Side-chain replacements in a nanobody against a Flavobacteriaceae outer membrane protein

The target is a Flavobacteriaceae outer membrane protein with a beta-barrel domain, possibly shown only in part: MKKIILSALALTAFTFTANAQTPDLKLGAKAGVNFANLNGGESMDMKTGFHVGVLAEIFINEKFSVQPEILYSSQGAEKDGLKANFDYINVPIIGKYYVMDGLNVQFGPQIGFLTKAELKGGGEKMDMKDASQKVDFGVNFGAGYELPMGVFFDARYNLGFTKVEKEGENSSKNGVIQISVGYKF

The starting nanobody, numbered sequentially along its chain, is: QVQLVESGGGLVQAGDSLRLSCAASGRTLSDYFVAWFRQAPGKEREFVAAISSSGGSTYYADSVRGRFTISKDNAKNTVNLRMNSLKSEDTAIYYCAASTMKDSMFYGLRAYYDYWGQGTQVTVSS

Predicted starting complex, target first:
């Protein structure tokens, strides 16, 4: 725990001291599964979903990179045959520290833009976009492993800070486990 | 196990106000998430308003927001819907519904509610 916290602080300090050079840029794509929930309100069941998108990894130095991403992400939660489907275009900005070769730790902010909000159950559905916050803010924590040939794997937790409903006493916030596979050129 | 009975429906003119009441027997409504739905001729039953078991949260369909008010009266064990500025499109059978859950994002879905009243007719003439 302490070493992970210190590594995150070191990555922050390192980005402020890095020399300005032409960055090594790698483009990629990834896709994977979501295990999504809505936390802070009524207890909900996990919804299985997916994400897919593109990324650019910008190396500040040999061990540290900044990786903006654009992902379509199928999120939400379930309960007792009722489903909440919340889909986003997410734009994480991930700081990556390569602890040894291809093994890395990841941390960074994320902004998400709601594209679909739908409640379903009993053969009916209800559009909830107008009752839902359009922008979602959060952070990502995770780790990844990259093979020399450019195939990589990510495991992340997306912790949302934004209440998904505009109104009500519940403070439901996105919480998503993401497992990804991808390729960098 | 809880029985719901609506009252207060009737024929009114556009622009008038009307107050619907939902009374419960067998159990206290303070334990339930309670909602009003309505069904116009030829349409599906749609959400109108809801109130949490505590009474601290209220929810409204966009078509009624600002005109309708849902409230709880624990002393009488009722949930009331005050309808102001009524329009002809508000003509419908109004149903009271209850769920054992205390609060939920699913308040607008009929499948969320376990108990339903028989309905009361509201007719708004122009």
């Amino acid at each position: 725990m302490k070493k992970i916290i210190l590594s995150a602080l070191a990555l922050t300090a390192f980005t402020f001291t890095a020399n300005a050079q032409t960055p090594d840029l790698k483009l990629g794509a990834k896709a994977g599964v979501n295990f999504a929930n809505l936390n802070g309100g009524e207890s909900m069941d996990m919804k299985t979903g997916f994400h897919v998108g593109v990324l650019a990894e910008i190396f500040i130095n040999e061990k540290f990179s900044v990786q903006p991403e654009i992902l379509y992400s199928s999120q939400g939660a379930e309960k007792d045959g009722l489903k909440a489907n919340f889909d986003y275009i997410n734009v994480p900005i991930i700081g990556k520290y390569y602890v040894m070769d291809g093994l890395n730790v990841q941390f960074g902010p994320q902004i998400g833009f709601l594209t679909k909000a739908e409640l379903k159950g009993g053969g009916e559905k209800m559009d909830m976009k107008d009752a839902s916050q359009k922008v979602d803010f959060g952070v990502n924590f995770g780790a990844g492993y990259e093979l020399p040939m450019g195939v990589f794997f990510d495991a992340r937790y997306n912790l949302g800070f934004t209440k998904v409903e505009k109104e009500g006493e519940n403070s439901s916030k996105n919480g998503v486990i993401q497992i990804s596979v991808g390729y960098k050129f | 196990q809880v029985q719901l009975v609506e009252s207060g429906g009737g024929l009114v003119q556009a622009g008038d106000s009307l107050r619907l009441s939902c009374a419960a027997s067998g159990r206290t409504l303070s334990d339930y998430f309670v909602a009003w739905f309505r069904q116009a001729p030829g349409k599906e039953r749609e959400f109108v308003a809801a109130i949490s078991s505590s009474g601290g949260s209220t929810y409204y369909a966009d078509s009624v927001r600002g005109r309708f008010t849902i409230s709880k009266d624990n002393a009488k064990n009722t949930v009331n819907l005050r309808m102001n500025s009524l329009k002809s499109e508000d003509t419908a059978i109004y149903y009271c519904a209850a769920s054992t859950m205390k609060d939920s994002m699913f308040y607008g879905l009929r499948a969320y509610y376990d108990y339903w009243g028989q309905g009361t007719q509201v007719t708004v003439s122009s």

All structures and binding changes described here are computed predictions for each variant rather than measurements.

Versus the starting design, G108P is predicted to bind better. In the binder's CDR3, G108 only grazes target M126, whereas proline rests against target L119, M126 and M128. The ring probably helps by covering this hydrophobic patch and may also stiffen the loop. This candidate becomes the parent, the design on which further replacements are made.

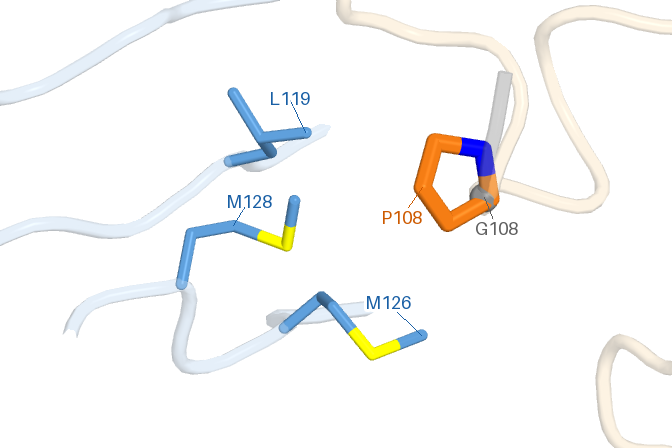
G108P is shown with target L119, M126 and M128, with the old side chain in gray, the new one in orange and target residues in blue. Each close-up shows one of several predicted models, with close polar atoms joined by dashes; the description keeps to bonds found in a majority of the models.

S57D+K102R+F106Y+A111F is a probable impairment to binding. In CDR2, D57 puts a negative charge beside target E169, which is likely unfavorable. In CDR3, Y106 loses the phenylalanine's contact with target M44. R102 gains a backbone hydrogen bond to target E42 and F111 reaches target G81, L82, G121 and G122, but these additions evidently do not compensate. The parent is retained.

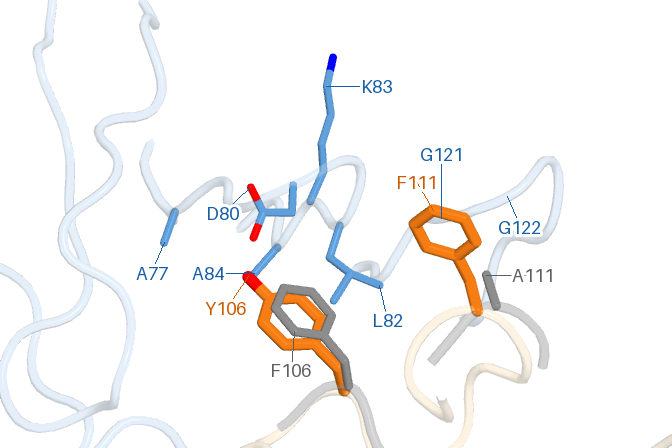
F106Y and A111F are shown with target L82, K83, A84, G121 and G122.

S57G+F106V is predicted to disfavor binding, and the parent stands. The binder's F106 spans target M44, L82, K83, A84 and L119, while the smaller valine reaches only M44 and L82. G57 also gives up the serine's hydrogen bond to target E169. Either the reduced nonpolar coverage or the missing bond could account for the result.

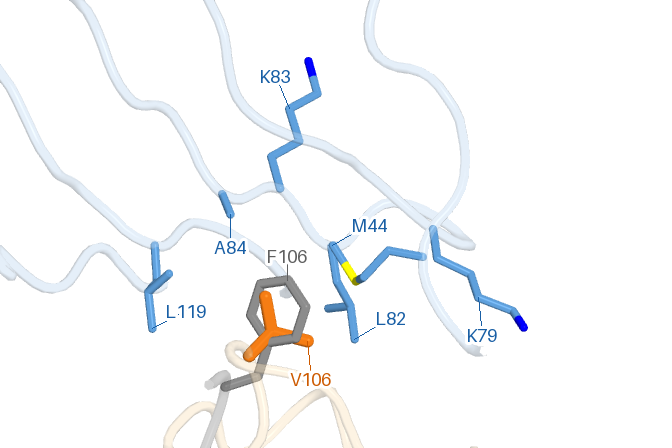
F106V is shown with target M44, L82, K83, A84 and L119.

As a result of M105F+A111L, predicted affinity decreases, so neither replacement is kept. F105 exchanges the methionine's contact with target L119 for one with V164. L111 meets target L82, G121 and G122 but lacks the alanine's backbone hydrogen bond to target E124. The bulkier side chains may shift CDR3 from its preferred seat.

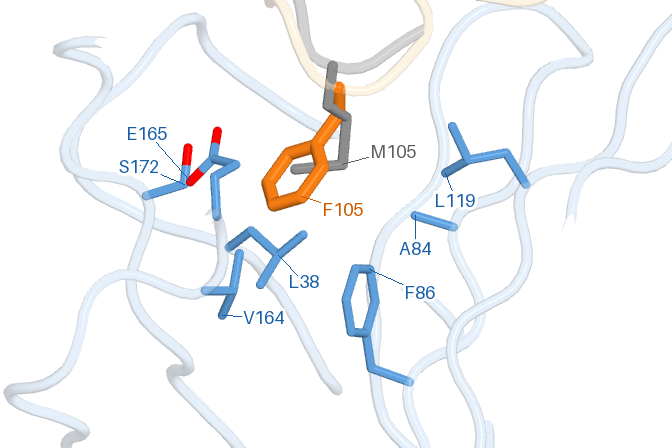
M105F is shown with target L38, F86, L119, V164 and E165.

Introducing G56S+D103I+M105I+Y112F is expected to raise binding. The binder's D103 lies close to the similarly charged target E169; isoleucine removes that likely repulsion and contacts target G41, E42, E169 and N170. I105 keeps contact with target F86, L119 and E165 and adds a backbone hydrogen bond to E42, while F112 stays against target L82. In CDR2, the new S56 hydrogen-bonds to target E169, as S52 and S54 now do. The individual contributions are unresolved, and all four replacements pass into the new parent.

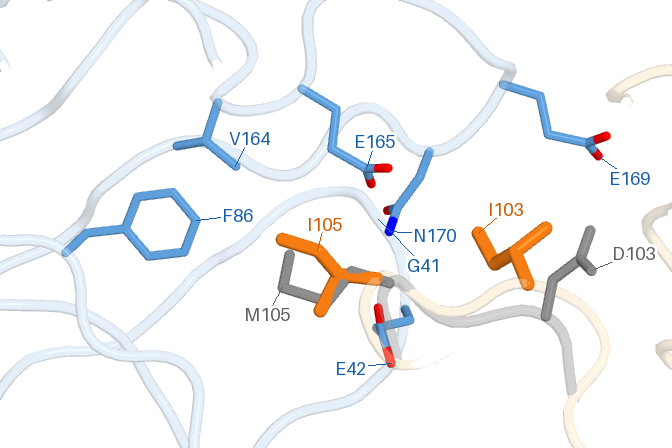
M105I and D103I are shown with target G41, E42, F86, E165, E169 and N170.

Versus this parent, S56G+P108L+L109M+R110K is predicted to bind worse and is set aside. L108 only skims target E124 and M126, leaving the patch that proline covers, so hydrophobicity alone seems insufficient here. G56 loses the hydrogen bond to target E169, and K110 lacks the arginine's salt bridge to target E124. M109 extends to target L82 and G121 without rescuing the combination.

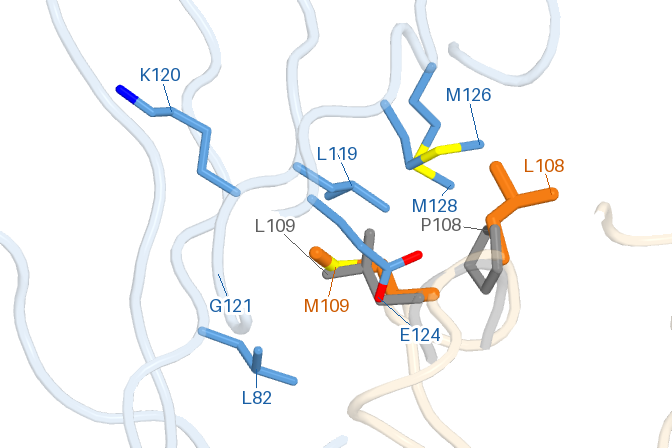
L109M and P108L are shown with target L82, L119, G121, E124, M126 and M128.

I105R+P108G+L109E+A111W is a probable large impairment to binding and is discarded. No reliable bound arrangement emerges, so new contacts cannot be assigned. In the parent, I105 and L109 both lie against target L119, and I105 also meets target F86. Placing charges on this nonpolar surface while removing the proline is a plausible cause, and the bulky tryptophan may contribute.

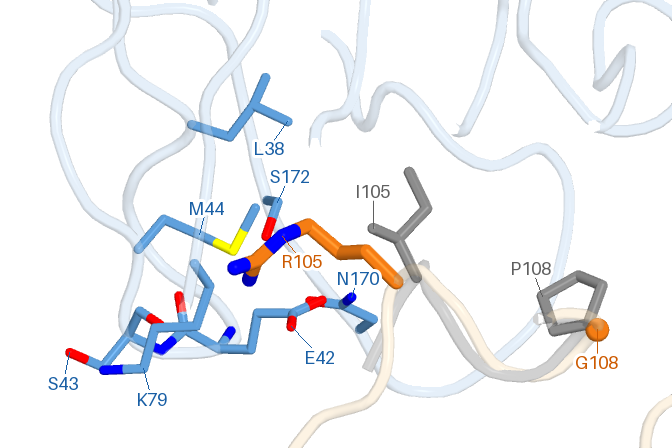
I105R and P108G are overlaid on the parent's pose, with target L38, E42, M44 and N170.

P108W+F112P is predicted to disfavor binding strongly, and the parent stays. Here too the placement of the binder is uncertain. The replacements remove the proline that covers target L119, M126 and M128 and the aromatic ring beside target L82. Tryptophan may be too large for the first site, and a new proline may distort CDR3 at the second.

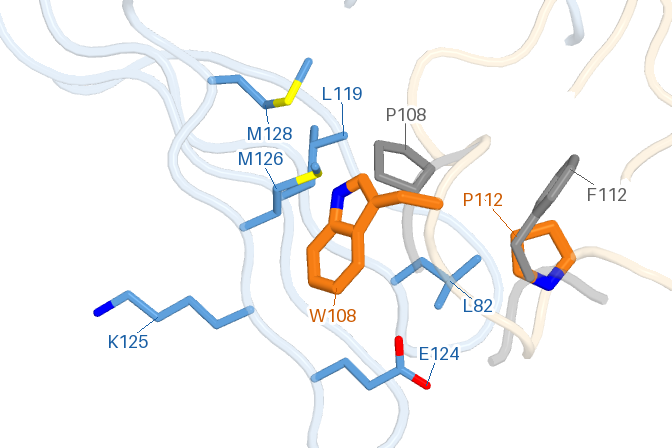
P108W and F112P are shown with target L82, L119, M126 and M128.

As a result of S57N+Y107Q+P108S+F112M, modelled affinity decreases, and the candidate is dropped. Q107 loses the tyrosine's contact with target M128, and S108 retains only target M126, so these polar residues leave the methionine patch less covered. M112 still meets target L82. N57 touches target E169 without the serine's hydrogen bonds, and those from binder S52, S54 and S56 also disappear. Two parts of the interface thus appear to weaken together.

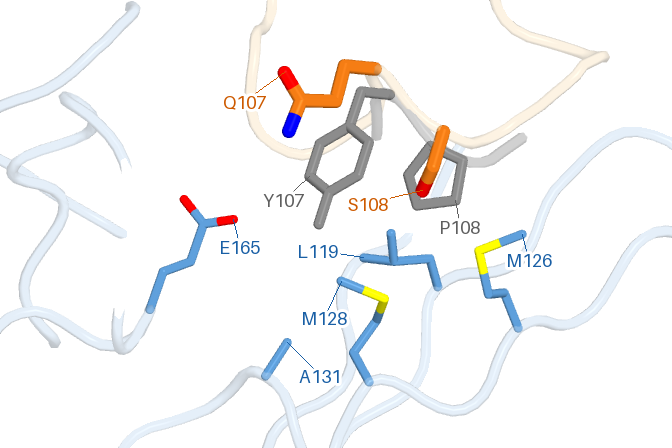
P108S and Y107Q are shown with target L119, M126, M128 and E165.

Introducing S104R is expected to lower binding, so the serine stays. The binder's S104 hydrogen-bonds to target E42, and arginine converts this into a salt bridge. However, binder S52 and S54 lose their hydrogen bonds to target E169, and S57 loses its bond to that residue's backbone. This isolated replacement suggests that accommodating a long side chain disturbs CDR2 more than the charge pair repays.

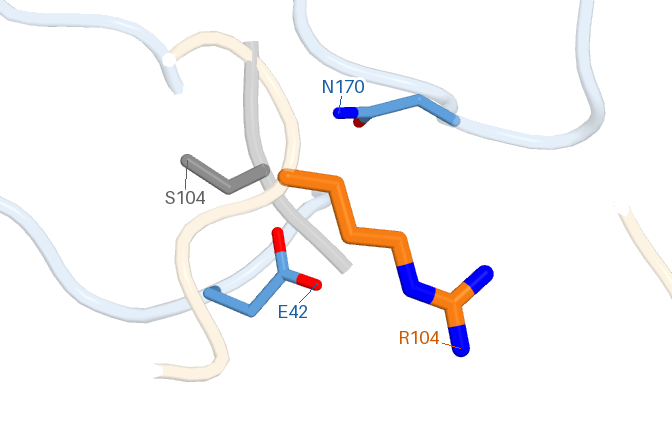
S104R is shown with target E42 and N170.

Versus the parent, S54R+S56A+S57F+Y107R is predicted to bind about equally well and is not adopted. All three replaced serines lose their hydrogen bonds to target E169, although F57 lies against it. R107 trades contact with target M128 for a salt bridge to E165, and binder R65 pairs with target E167. These gains may offset the losses, which suggests that the serine network is not indispensable.

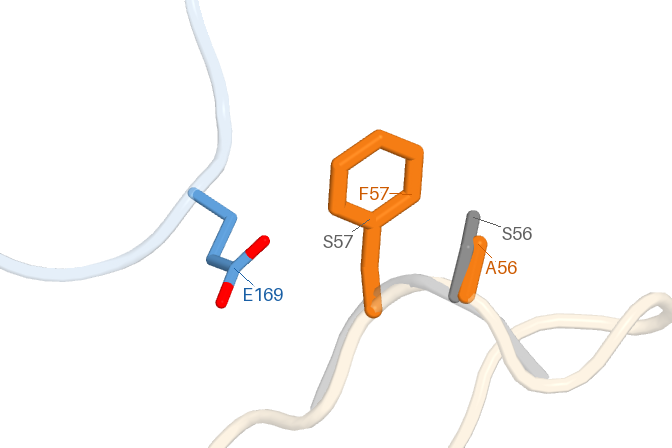
S57F and S56A are shown with target E169, with the parent laid onto the new pose.

S56G+I105M+P108G+F112Y is a probable large impairment to binding, leaving the parent in place. It restores the starting sequence everywhere except at I103. G108 and Y112 make only marginal target contacts, G56 loses its hydrogen bond to target E169, and M105 lacks the backbone bond to target E42. I103 itself moves away from target E169 and N170, so its fit apparently depends on the other replacements.

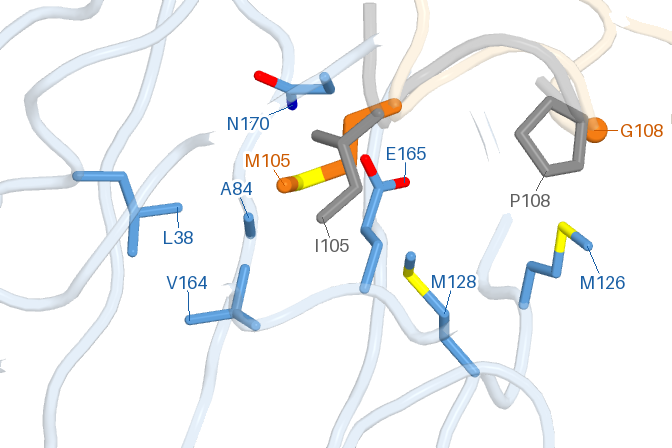
I105M and P108G are shown with target L38, M126, M128 and E165.

I103K+P108F is predicted to disfavor binding strongly and is not carried forward. Lysine might seem suited to the acidic target E42 and E169, yet it hardly reaches them and gives up the isoleucine's close fit. F108 contacts only target M126, and neighboring binder Y107 loses target M128. Neither the complementary charge nor the larger ring appears to recover the lost packing.

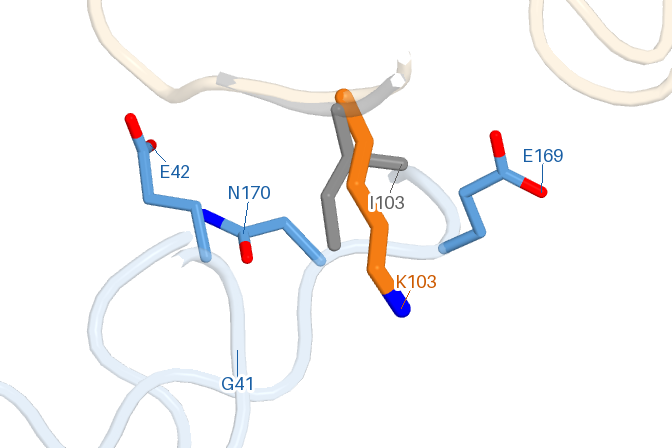
I103K is shown with target G41, E42, E169 and N170.

As a result of I105T+R110K, predicted affinity decreases, and the parent is unchanged. T105 contacts target M44 instead of F86, L119 and E165, and loses the backbone hydrogen bond to target E42. Threonine is branched like isoleucine but is probably too small and polar for this site. K110 again keeps the backbone bond to target E124 without the salt bridge.

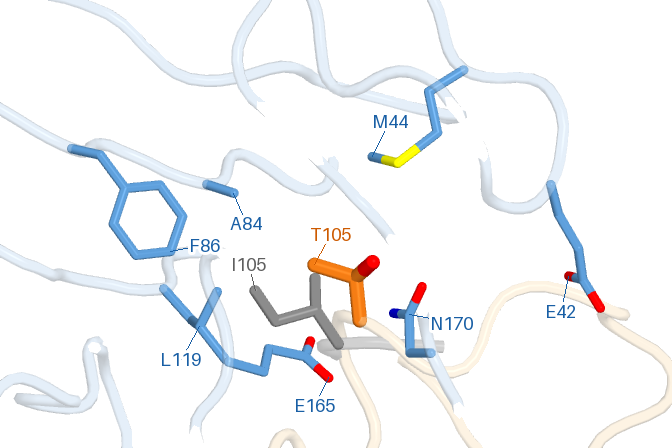
I105T is shown with target E42, M44, F86, L119 and E165.

Introducing Y59R+A111P is expected to lower binding, and both replacements are left behind. The original binder residues make only light contact. R59 forms a salt bridge to target E165 and P111 meets target L82, but binder S57 loses its hydrogen bonds to target E169 and binder I103 loses target E42. The local gains seem to come at the expense of established contacts.

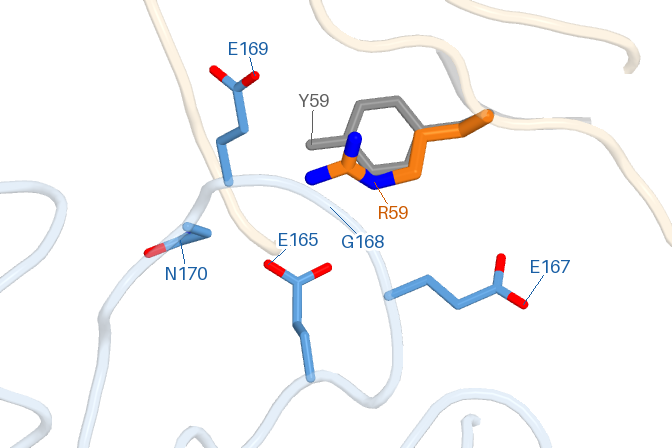
Y59R is shown with target E165, E167, G168 and E169.

Versus the parent, S56F+R110N is predicted to bind better, and both replacements are kept. F56 lies against target E169 in place of the serine's hydrogen bond, while binder S52, S54 and S57 still bond to that glutamate. N110 keeps the backbone bond to target E124 and substitutes a neutral hydrogen bond for the salt bridge. That salt bridge therefore appears dispensable, though the gain cannot be assigned to either replacement alone.

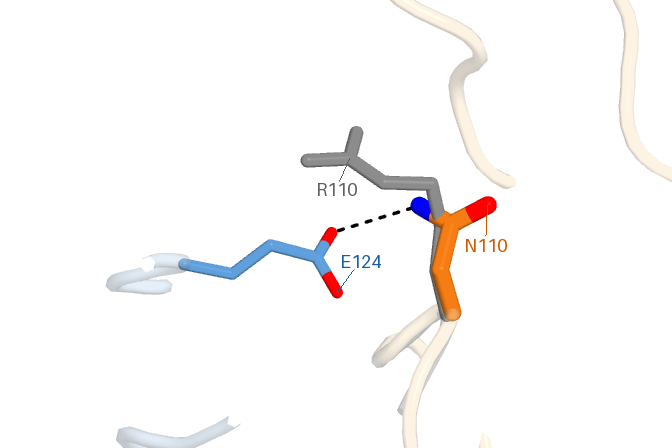
R110N is shown with target E124.

This candidate is the best overall. It carries G56F+D103I+M105I+G108P+R110N+Y112F, has a confidently modelled interface and is predicted to bind far better than the starting design: QVQLVESGGGLVQAGDSLRLSCAASGRTLSDYFVAWFRQAPGKEREFVAAISSSGFSTYYADSVRGRFTISKDNAKNTVNLRMNSLKSEDTAIYYCAASTMKISIFYPLNAFYDYWGQGTQVTVSS

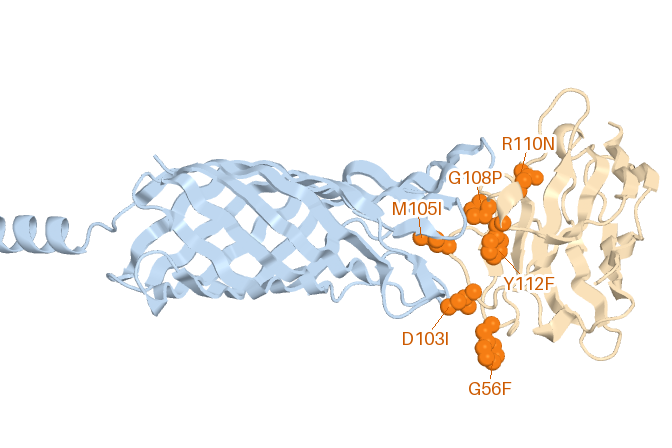
The final complex is shown with the target in pale blue, the binder in pale orange and side chains that differ from the start as orange spheres.

The predictions favor a CDR3 that fits closely over the target's nonpolar strand residues. Proline at binder position 108, against target L119, M126 and M128, is the only gain isolated by a single replacement, and every candidate that removes it fares worse. The favored design also has a medium aliphatic side chain at 105 for target F86 and L119, leucine at 109 for target L119, and phenylalanines at 106 and 112 for target L82, with 106 extending to target M44 and A84.

Around the target's glutamates, the predictions favor neutral partners: binder I103 between target E42 and E169, a small hydrogen-bonding S104 for E42, and N110 for E124. In CDR2, serines at 52, 54 and 57 bond to target E169 with F56 alongside, although an arrangement without these bonds can fare about as well as its parent.

The predictions argue against acidic residues near target E169, polar or charged residues at binder position 105, a smaller side chain at 106 and added bulk at 108 or 111, though this evidence comes from combined replacements. No candidate that introduces arginine or lysine improves predicted binding, even when a new salt bridge forms.